The chemical problem at this site is how to cover exposed hydrophobic side chains while still satisfying the polar groups scattered among them. The target is an SseB N-terminal domain-containing protein from Campylobacter, and the binder is a nanobody. All structures and outcomes here are computed, with nothing measured at the bench.

Target: MRENKPFQSLLQTQKHRSKHNKEGKMLDEILDDERFSAMMKEHVFECVEYLLQNDRPFSAMTNLDLVKFDPELPEYIKSTFNAPVIVFTLAGYTFNSAKLTPEELSFEAGFGKENFASVVSFPLGAIMQILVENSPILVNFSIYKSQKNQLEKSMSALMSNPNNKDLFKK

Starting nanobody: QVQLQESGGGLVQAGGSLRLSCKASGITVRLSIMTWYRQAPGKERELVALIVHVGLVSTVDSVKGRFTISRDNVQNTVYLEMNNLKPEDTAVYYCNALDGLSNRSYWGQGTQVTVSS

Predicted complex (target, then binder):
Amino acid sequence: MRENKPFQSLLQTQKHRSKHNKEGKMLDEILDDERFSAMMKEHVFECVEYLLQNDRPFSAMTNLDLVKFDPELPEYIKSTFNAPVIVFTLAGYTFNSAKLTPEELSFEAGFGKENFASVVSFPLGAIMQILVENSPILVNFSIYKSQKNQLEKSMSALMSNPNNKDLFKK
Amino acid sequence: QVQLQESGGGLVQAGGSLRLSCKASGITVRLSIMTWYRQAPGKERELVALIVHVGLVSTVDSVKGRFTISRDNVQNTVYLEMNNLKPEDTAVYYCNALDGLSNRSYWGQGTQVTVSS
């Protein structure tokens, strides 16, 4: 079983809603739009479905704040998660365990040096990139709104771990 | 051509403040993961703060509460606001961009920050 490495970070939430008065910068308005986000979720579903049906291993860069682990990860593993994103690799056993609905992806994965087993699940809108052989084949820059319209639980972590400083260097 | 240009470094007394800027061209800051690193003499380069595509931010524990990363997507610029500076913060500060379209990594040339006691 492949070990899943966390994205190292402290987390703060930023909102860009209702920016219609910002001249010459439509990008934020499109990426913050609910209809656009829903469209991107549908594309994520189709891409993951294709990869699973064709036996193609892949990775998913995912908003860690939306990920559920069952059983919960032990503290010594959770403390290594210093980034607001995590990259899951679906290959081998983890790939074969995957279950996909129009709303959710779940799979069994191992974590840490002891290969602690957990069932991972998250909404498809939490996927920021789908990668094959470390190359993004789909990117989703939209903001997944159903999760935190209330805002601000700055998730900057409480759980920061100095041992994970290399996450983006690879 | 991707270019990242850091500015705003300099010499400051302990307890002082600086704001670093990283102006990007050839990539879009909103579509990238932007990270500040620093490297003190004789030490390995270390991550200081980052901001991801969707706007979530992170800072390392050693600077938490003192440094804040932000971006201006219109100016295509990332900032590092540094307050209550300590001699231990003395380093060359580097901007890194991980392009969200290609996942290629780009580095600026760095800006020196020196904090005197």
């Amino acid at each position: 079983m492949r070990e899943n490495k966390p994205f190292q970070s402290l987390l703060q939430t930023q909102k860009h809603r209702s920016k219609h008065n910002k001249e010459g910068k439509m990008l934020d308005e499109i990426l913050d739009d609910e209809r656009f986000s829903a469209m991107m979720k549908e594309h994520v579903f189709e891409c993951v479905e294709y990869l699973l049906q064709n036996d193609r291993p892949f990775s998913a860069m995912t908003n860690l704040d939306l990920v559920k682990f069952d059983p919960e990860l032990p503290e010594y593993i959770k403390s290594t998660f210093n980034a607001p994103v995590i990259v899951f690799t679906l290959a081998g056993y983890t790939f074969n365990s995957a279950k996909l609905t129009p709303e959710e992806l779940s799979f069994e994965a191992g974590f840490g040096k002891e290969n602690f087993a957990s069932v991972v699940s998250f909404p498809l809108g939490a996927i920021m990139q789908i990668l094959v052989e470390n190359s993004p084949i789909l990117v989703n820059f939209s903001i997944y709104k159903s999760q935190k319209n209330q805002l601000e639980k700055s998730m900057s972590a409480l759980m920061s771990n100095p041992n994970n400083k290399d996450l983006f260097k690879k | 051509q991707v270019q990242l240009q850091e500015s705003g470094g300099g010499l400051v007394q302990a307890g002082g403040s600086l704001r670093l800027s990283c102006k990007a061209s050839g990539i879009t800051v909103r579509l990238s993961i932007m990270t500040w690193y620093r490297q003190a003499p004789g030490k390995e380069r270390e991550l200081v703060a980052l901001i991801v595509h969707v706007g979530l931010v992170s800072t390392v524990d050693s600077v938490k509460g003192r440094f804040t990363i932000s971006r201006d997507n219109v100016q295509n610029t990332v900032y590092l606001e540094m307050n209550n500076l300590k001699p231990e913060d003395t380093a060359v500060y580097y901007c890194n961009a991980l392009d969200g379209l290609s996942n290629r990594s780009y580095w600026g040339q760095g800006t020196q920050v020196t904090v005197s006691s």

Numbering runs sequentially along each chain, with no antibody scheme. Swaps are always in the binder, and each candidate is compared with the parent, the best design so far.

Thr59Asp changes a CDR2 residue that has no steady target contact. By the model, this candidate is less likely to bind. It yields no reliable pose, and the contacts do not explain why.

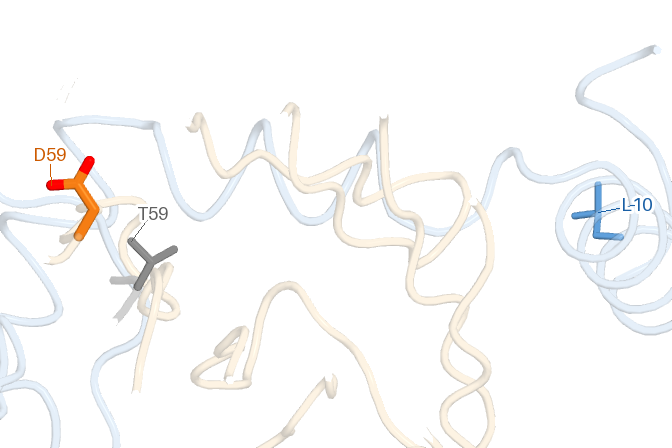
Thr59Asp with target Leu10, showing the old side chain in gray, the new in orange and the target in blue. Each close-up shows one of several predicted models, with close polar atoms joined by dashes; the text follows the consensus of the predictions, so the two can differ.

Ile51Asn/Gly55Asn alters two more CDR2 positions that lack steady contacts. Predicted binding becomes far less likely, and the complex cannot be placed with confidence. Losing an inward-facing isoleucine or a flexible glycine could distort the loop, though neither is tested alone.

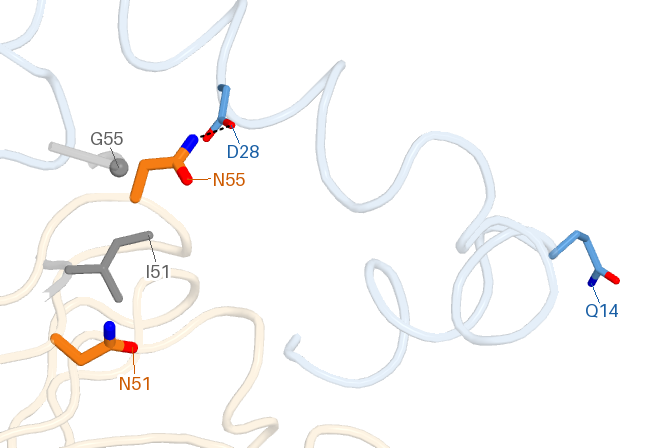
Ile51Asn/Gly55Asn with target Gln14 and Asp28.

Leu50Phe/Gly100Lys replaces a CDR2 leucine resting on target Pro84 and a CDR3 glycine whose backbone hydrogen-bonds to target Gln129. The model finds the pair less likely to bind. No trustworthy pose emerges, and either the rigid ring or the added charge might be responsible.

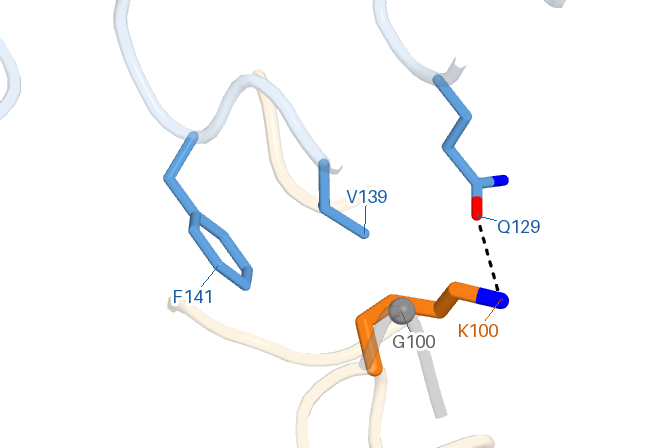
Gly100Lys with target Gln129, Val139 and Phe141.

In Leu56Ile/Asn103Phe, the original CDR2 leucine lies against target Asn63 and Pro84, and the CDR3 asparagine hydrogen-bonds to target Gln129. This candidate is much less likely to bind, by the model, and its pose is uncertain. Phenylalanine cannot supply that side-chain hydrogen bond, but isoleucine's different branching may matter too.

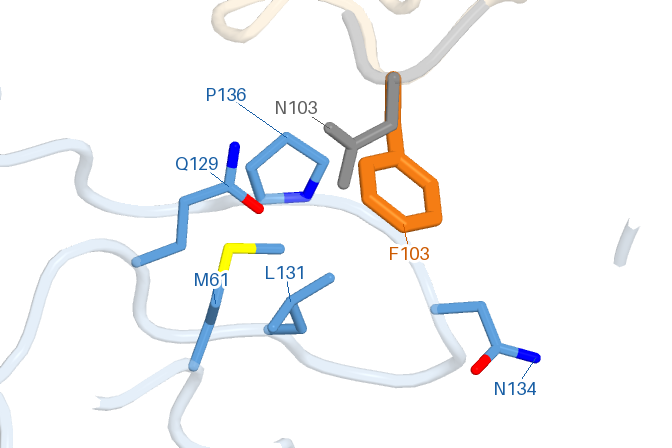
Asn103Phe laid onto the parent's pose, with target Met61, Gln129, Leu131, Asn134 and Pro136.

Thr59Ile returns to the noncontacting CDR2 threonine. The computed likelihood of binding stays about the same, so the starting design remains the parent. The pose shifts, but isoleucine finds no steady partner either. This position apparently tolerates a hydrophobe better than aspartate, without profiting from it.

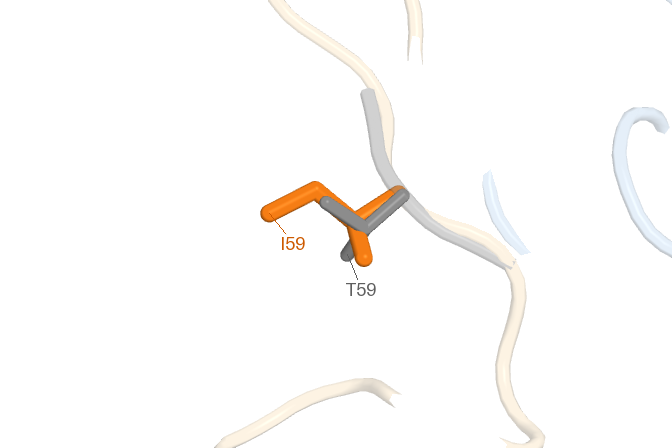
Thr59Ile with the old binder laid onto the new pose, and no target residue near enough to draw.

Leu50Met/Leu98Met changes the leucine on target Pro84 and a CDR3 leucine with no steady contact. The model rates it more likely to bind, and it becomes the parent. Met50 reaches target Ala83 as well as Pro84, while Met98 grazes target Met61. The pose moves, bringing binder Ile33 onto Met61 and breaking the hydrogen bonds from binder Arg30 to the target's Phe141 backbone and from binder Asn73 to target Asp28. Flexible methionines may allow packing that outweighs those losses, although the credit belongs to the pair.

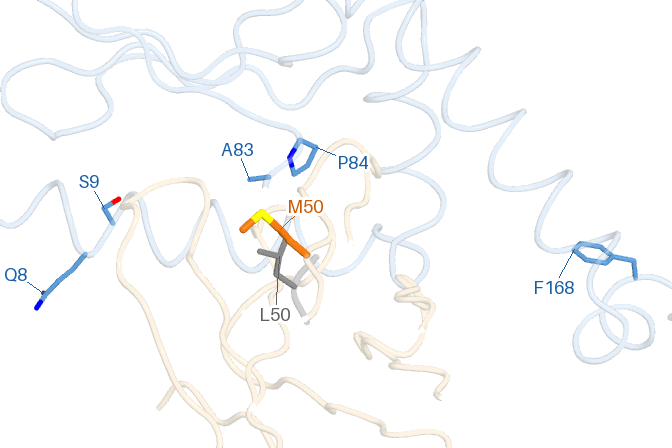
Leu50Met with target Gln8, Ser9, Ala83, Pro84 and Phe168.

Ser58Arg replaces a CDR2 serine that, in this parent, hydrogen-bonds to the backbone of target Asn82. Binding is less likely, by the model. Arginine bonds to the target's Phe81 backbone instead and leans on Ala83 and Pro84 in a shifted pose. Accommodating so long a side chain may cost more than those contacts return.

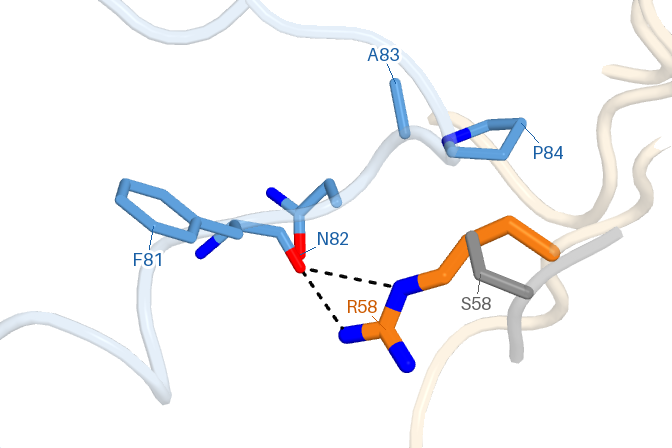
Ser58Arg with target Phe81, Asn82, Ala83 and Pro84.

Leu31Ser/Gly100Ser involves the CDR1 leucine that touches target Leu27 and Phe141, plus the glycine bonded to target Gln129. The model makes this candidate far less likely to bind and offers no dependable pose. Serine is probably a poor substitute for leucine between two hydrophobic partners, though Ser100 could also contribute.

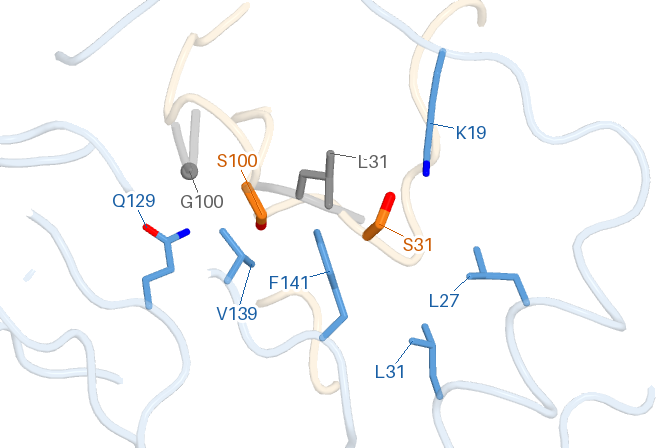
Leu31Ser/Gly100Ser with target Lys19, Leu27, Leu31, Gln129, Val139 and Phe141.

Thr28Ile/Gly55Leu enlarges a CDR1 residue that brushes target Leu27 and a CDR2 residue that brushes target Leu151. The predicted chance of binding drops sharply, with no convincing pose. Both candidates that replace Gly55 fare badly, which suggests the loop needs glycine, but each carries another swap.

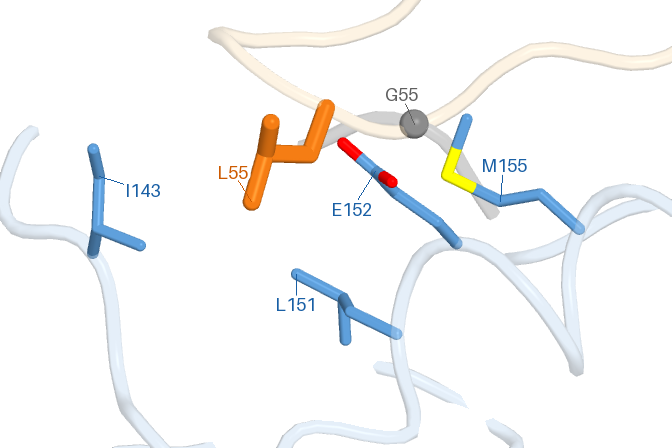
Gly55Leu with target Ile143, Leu151, Glu152 and Met155.

Val52Asp/Ser58Ile changes a CDR2 valine sitting on target Pro84 and the serine bonded to the target's Asn82 backbone. It is far less likely to bind, according to the model, and its placement is unresolved. Burying a carboxylate against proline would be costly, and isoleucine also removes the serine hydroxyl.

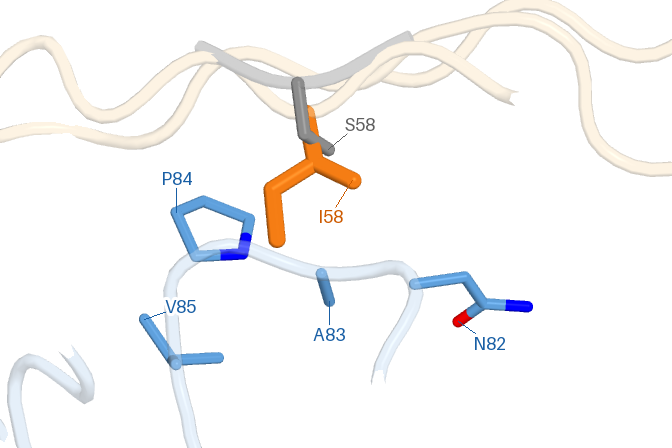
Ser58Ile laid onto the parent's pose, with target Asn82, Ala83, Pro84 and Val85.

Gly100Met changes only the CDR3 glycine with the backbone bond to target Gln129. By the model, it is more likely to bind, and it takes over as parent. Methionine keeps the bond and adds packing against target Gln129, Val139 and Phe141. It seems to fill vacant, largely nonpolar space, which charged lysine and small, polar serine would suit less well.

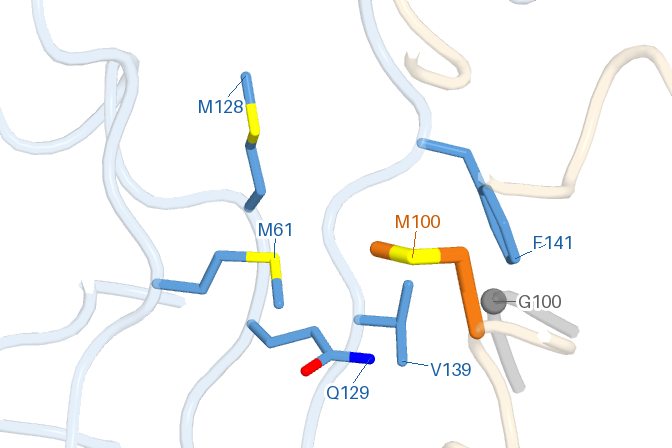
Gly100Met with target Met61, Met128, Gln129, Val139 and Phe141.

Val52Thr/Met100Leu replaces that methionine along with the valine, which now contacts target Pro84 and Val85. The model judges binding less likely. In a shifted pose, Thr52 only skims target Pro84, Val85 and Met128, while Leu100 keeps the Gln129 and Phe141 contacts but misses Val139. Added polarity at 52 and shorter reach at 100 are both plausible causes.

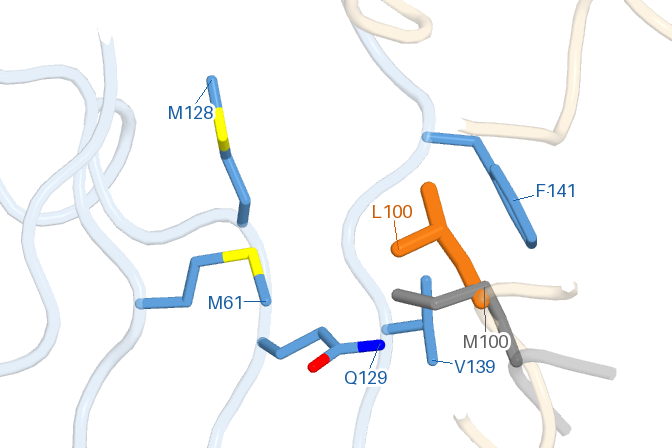
Met100Leu with target Met61, Met128, Gln129, Val139 and Phe141.

His53Ile removes a CDR2 ring that lies on target Met128 and Phe141 and hydrogen-bonds to the target's Asn140 backbone. This candidate is less likely to bind, by the model. Isoleucine keeps both packing partners but loses the bond, and binder Leu56 leaves target Asn63 as the pose shifts. A branched side chain may fit here less well than a flat ring.

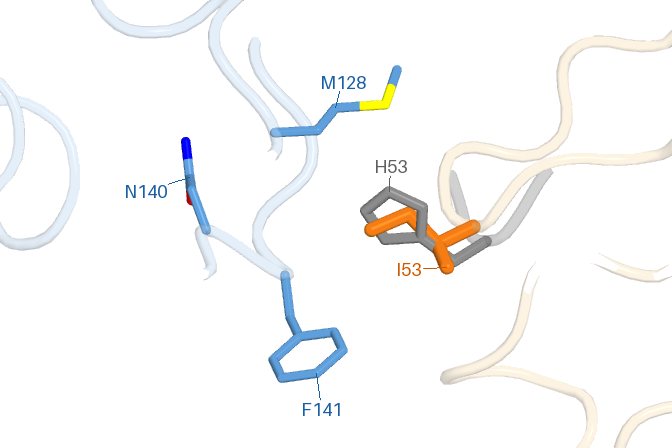
His53Ile with target Met128, Asn140 and Phe141.

His53Phe/Val54Ile changes the same histidine and the adjacent valine, which touches target Ile143. Predicted binding is more likely, making this the parent. Phe53 packs against target Met128 and Phe141 without the hydrogen bond, and Ile54 contacts Met128 instead of Ile143. Binder Val52 also reaches Met128, Ser58 meets target Pro84, and Met100 trades its packing on Gln129 for target Met61. Fuller hydrophobic cover of Met128 may explain the gain, though neither swap is isolated.

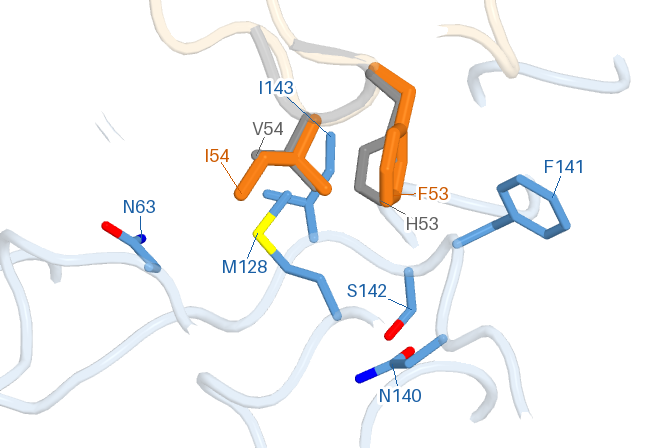
His53Phe/Val54Ile with target Asn63, Met128, Asn140, Phe141, Ser142 and Ile143.

Leu31Arg/Phe53Tyr alters the leucine on target Leu27 and Phe141 and the ring on target Met128 and Phe141. By the model, binding is far less likely. The pose shifts, and Arg31 retains Phe141 but loses Leu27. Tyr53 keeps its packing and adds hydrogen bonds to the target's Met128 and Asn140 backbones, while binder Met100 regains packing on Gln129. As with serine, losing the hydrophobe at 31 is a reasonable suspect, but burying the tyrosine hydroxyl may also carry a cost.

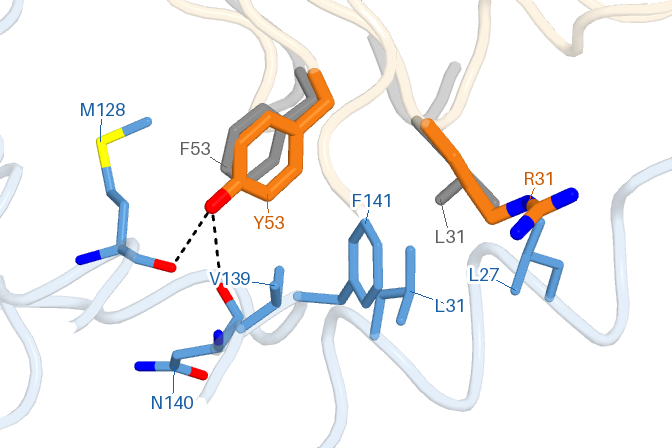
Leu31Arg/Phe53Tyr with target Leu27, Leu31, Met128, Val139, Asn140 and Phe141.

The best design overall carries Leu50Met/His53Phe/Val54Ile/Leu98Met/Gly100Met. The model gives it a confident interface and rates it far more likely to bind than the start.

Final nanobody: QVQLQESGGGLVQAGGSLRLSCKASGITVRLSIMTWYRQAPGKERELVAMIVFIGLVSTVDSVKGRFTISRDNVQNTVYLEMNNLKPEDTAVYYCNAMDMLSNRSYWGQGTQVTVSS

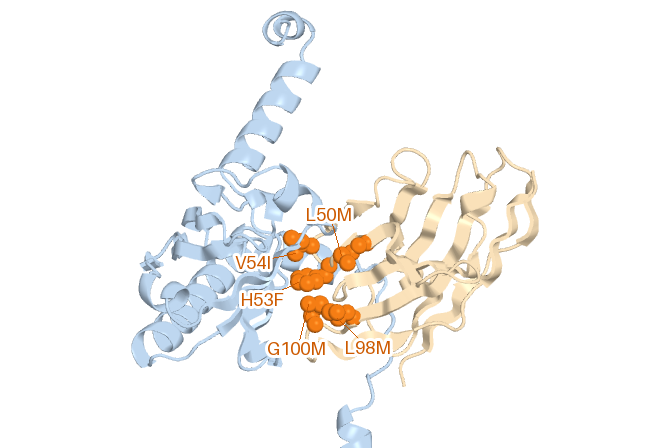
The final complex, with the target pale blue, the binder pale orange and the changed side chains as orange spheres.

For this target, the predictions favor hydrophobic cover of Phe141 and Met128, supplied by binder Leu31, Phe53, Ile54, Leu101 and a long, flexible Met100. Binder Met50, Val52 and Leu56 provide nonpolar packing around target Pro84, with a small serine at 58, and binder Ile33 joins Met100 on target Met61. The polar anchors they retain are binder Arg30's salt bridge to target Asp28 and the hydrogen bonds from binder Asn103 and the Met100 backbone to target Gln129.

The predictions disfavor aspartate at binder position 59, arginine at 58 and isoleucine at 53. On the weaker evidence of paired swaps, they also argue against replacing Gly55 or putting polar or charged side chains at 31, 52 or 100.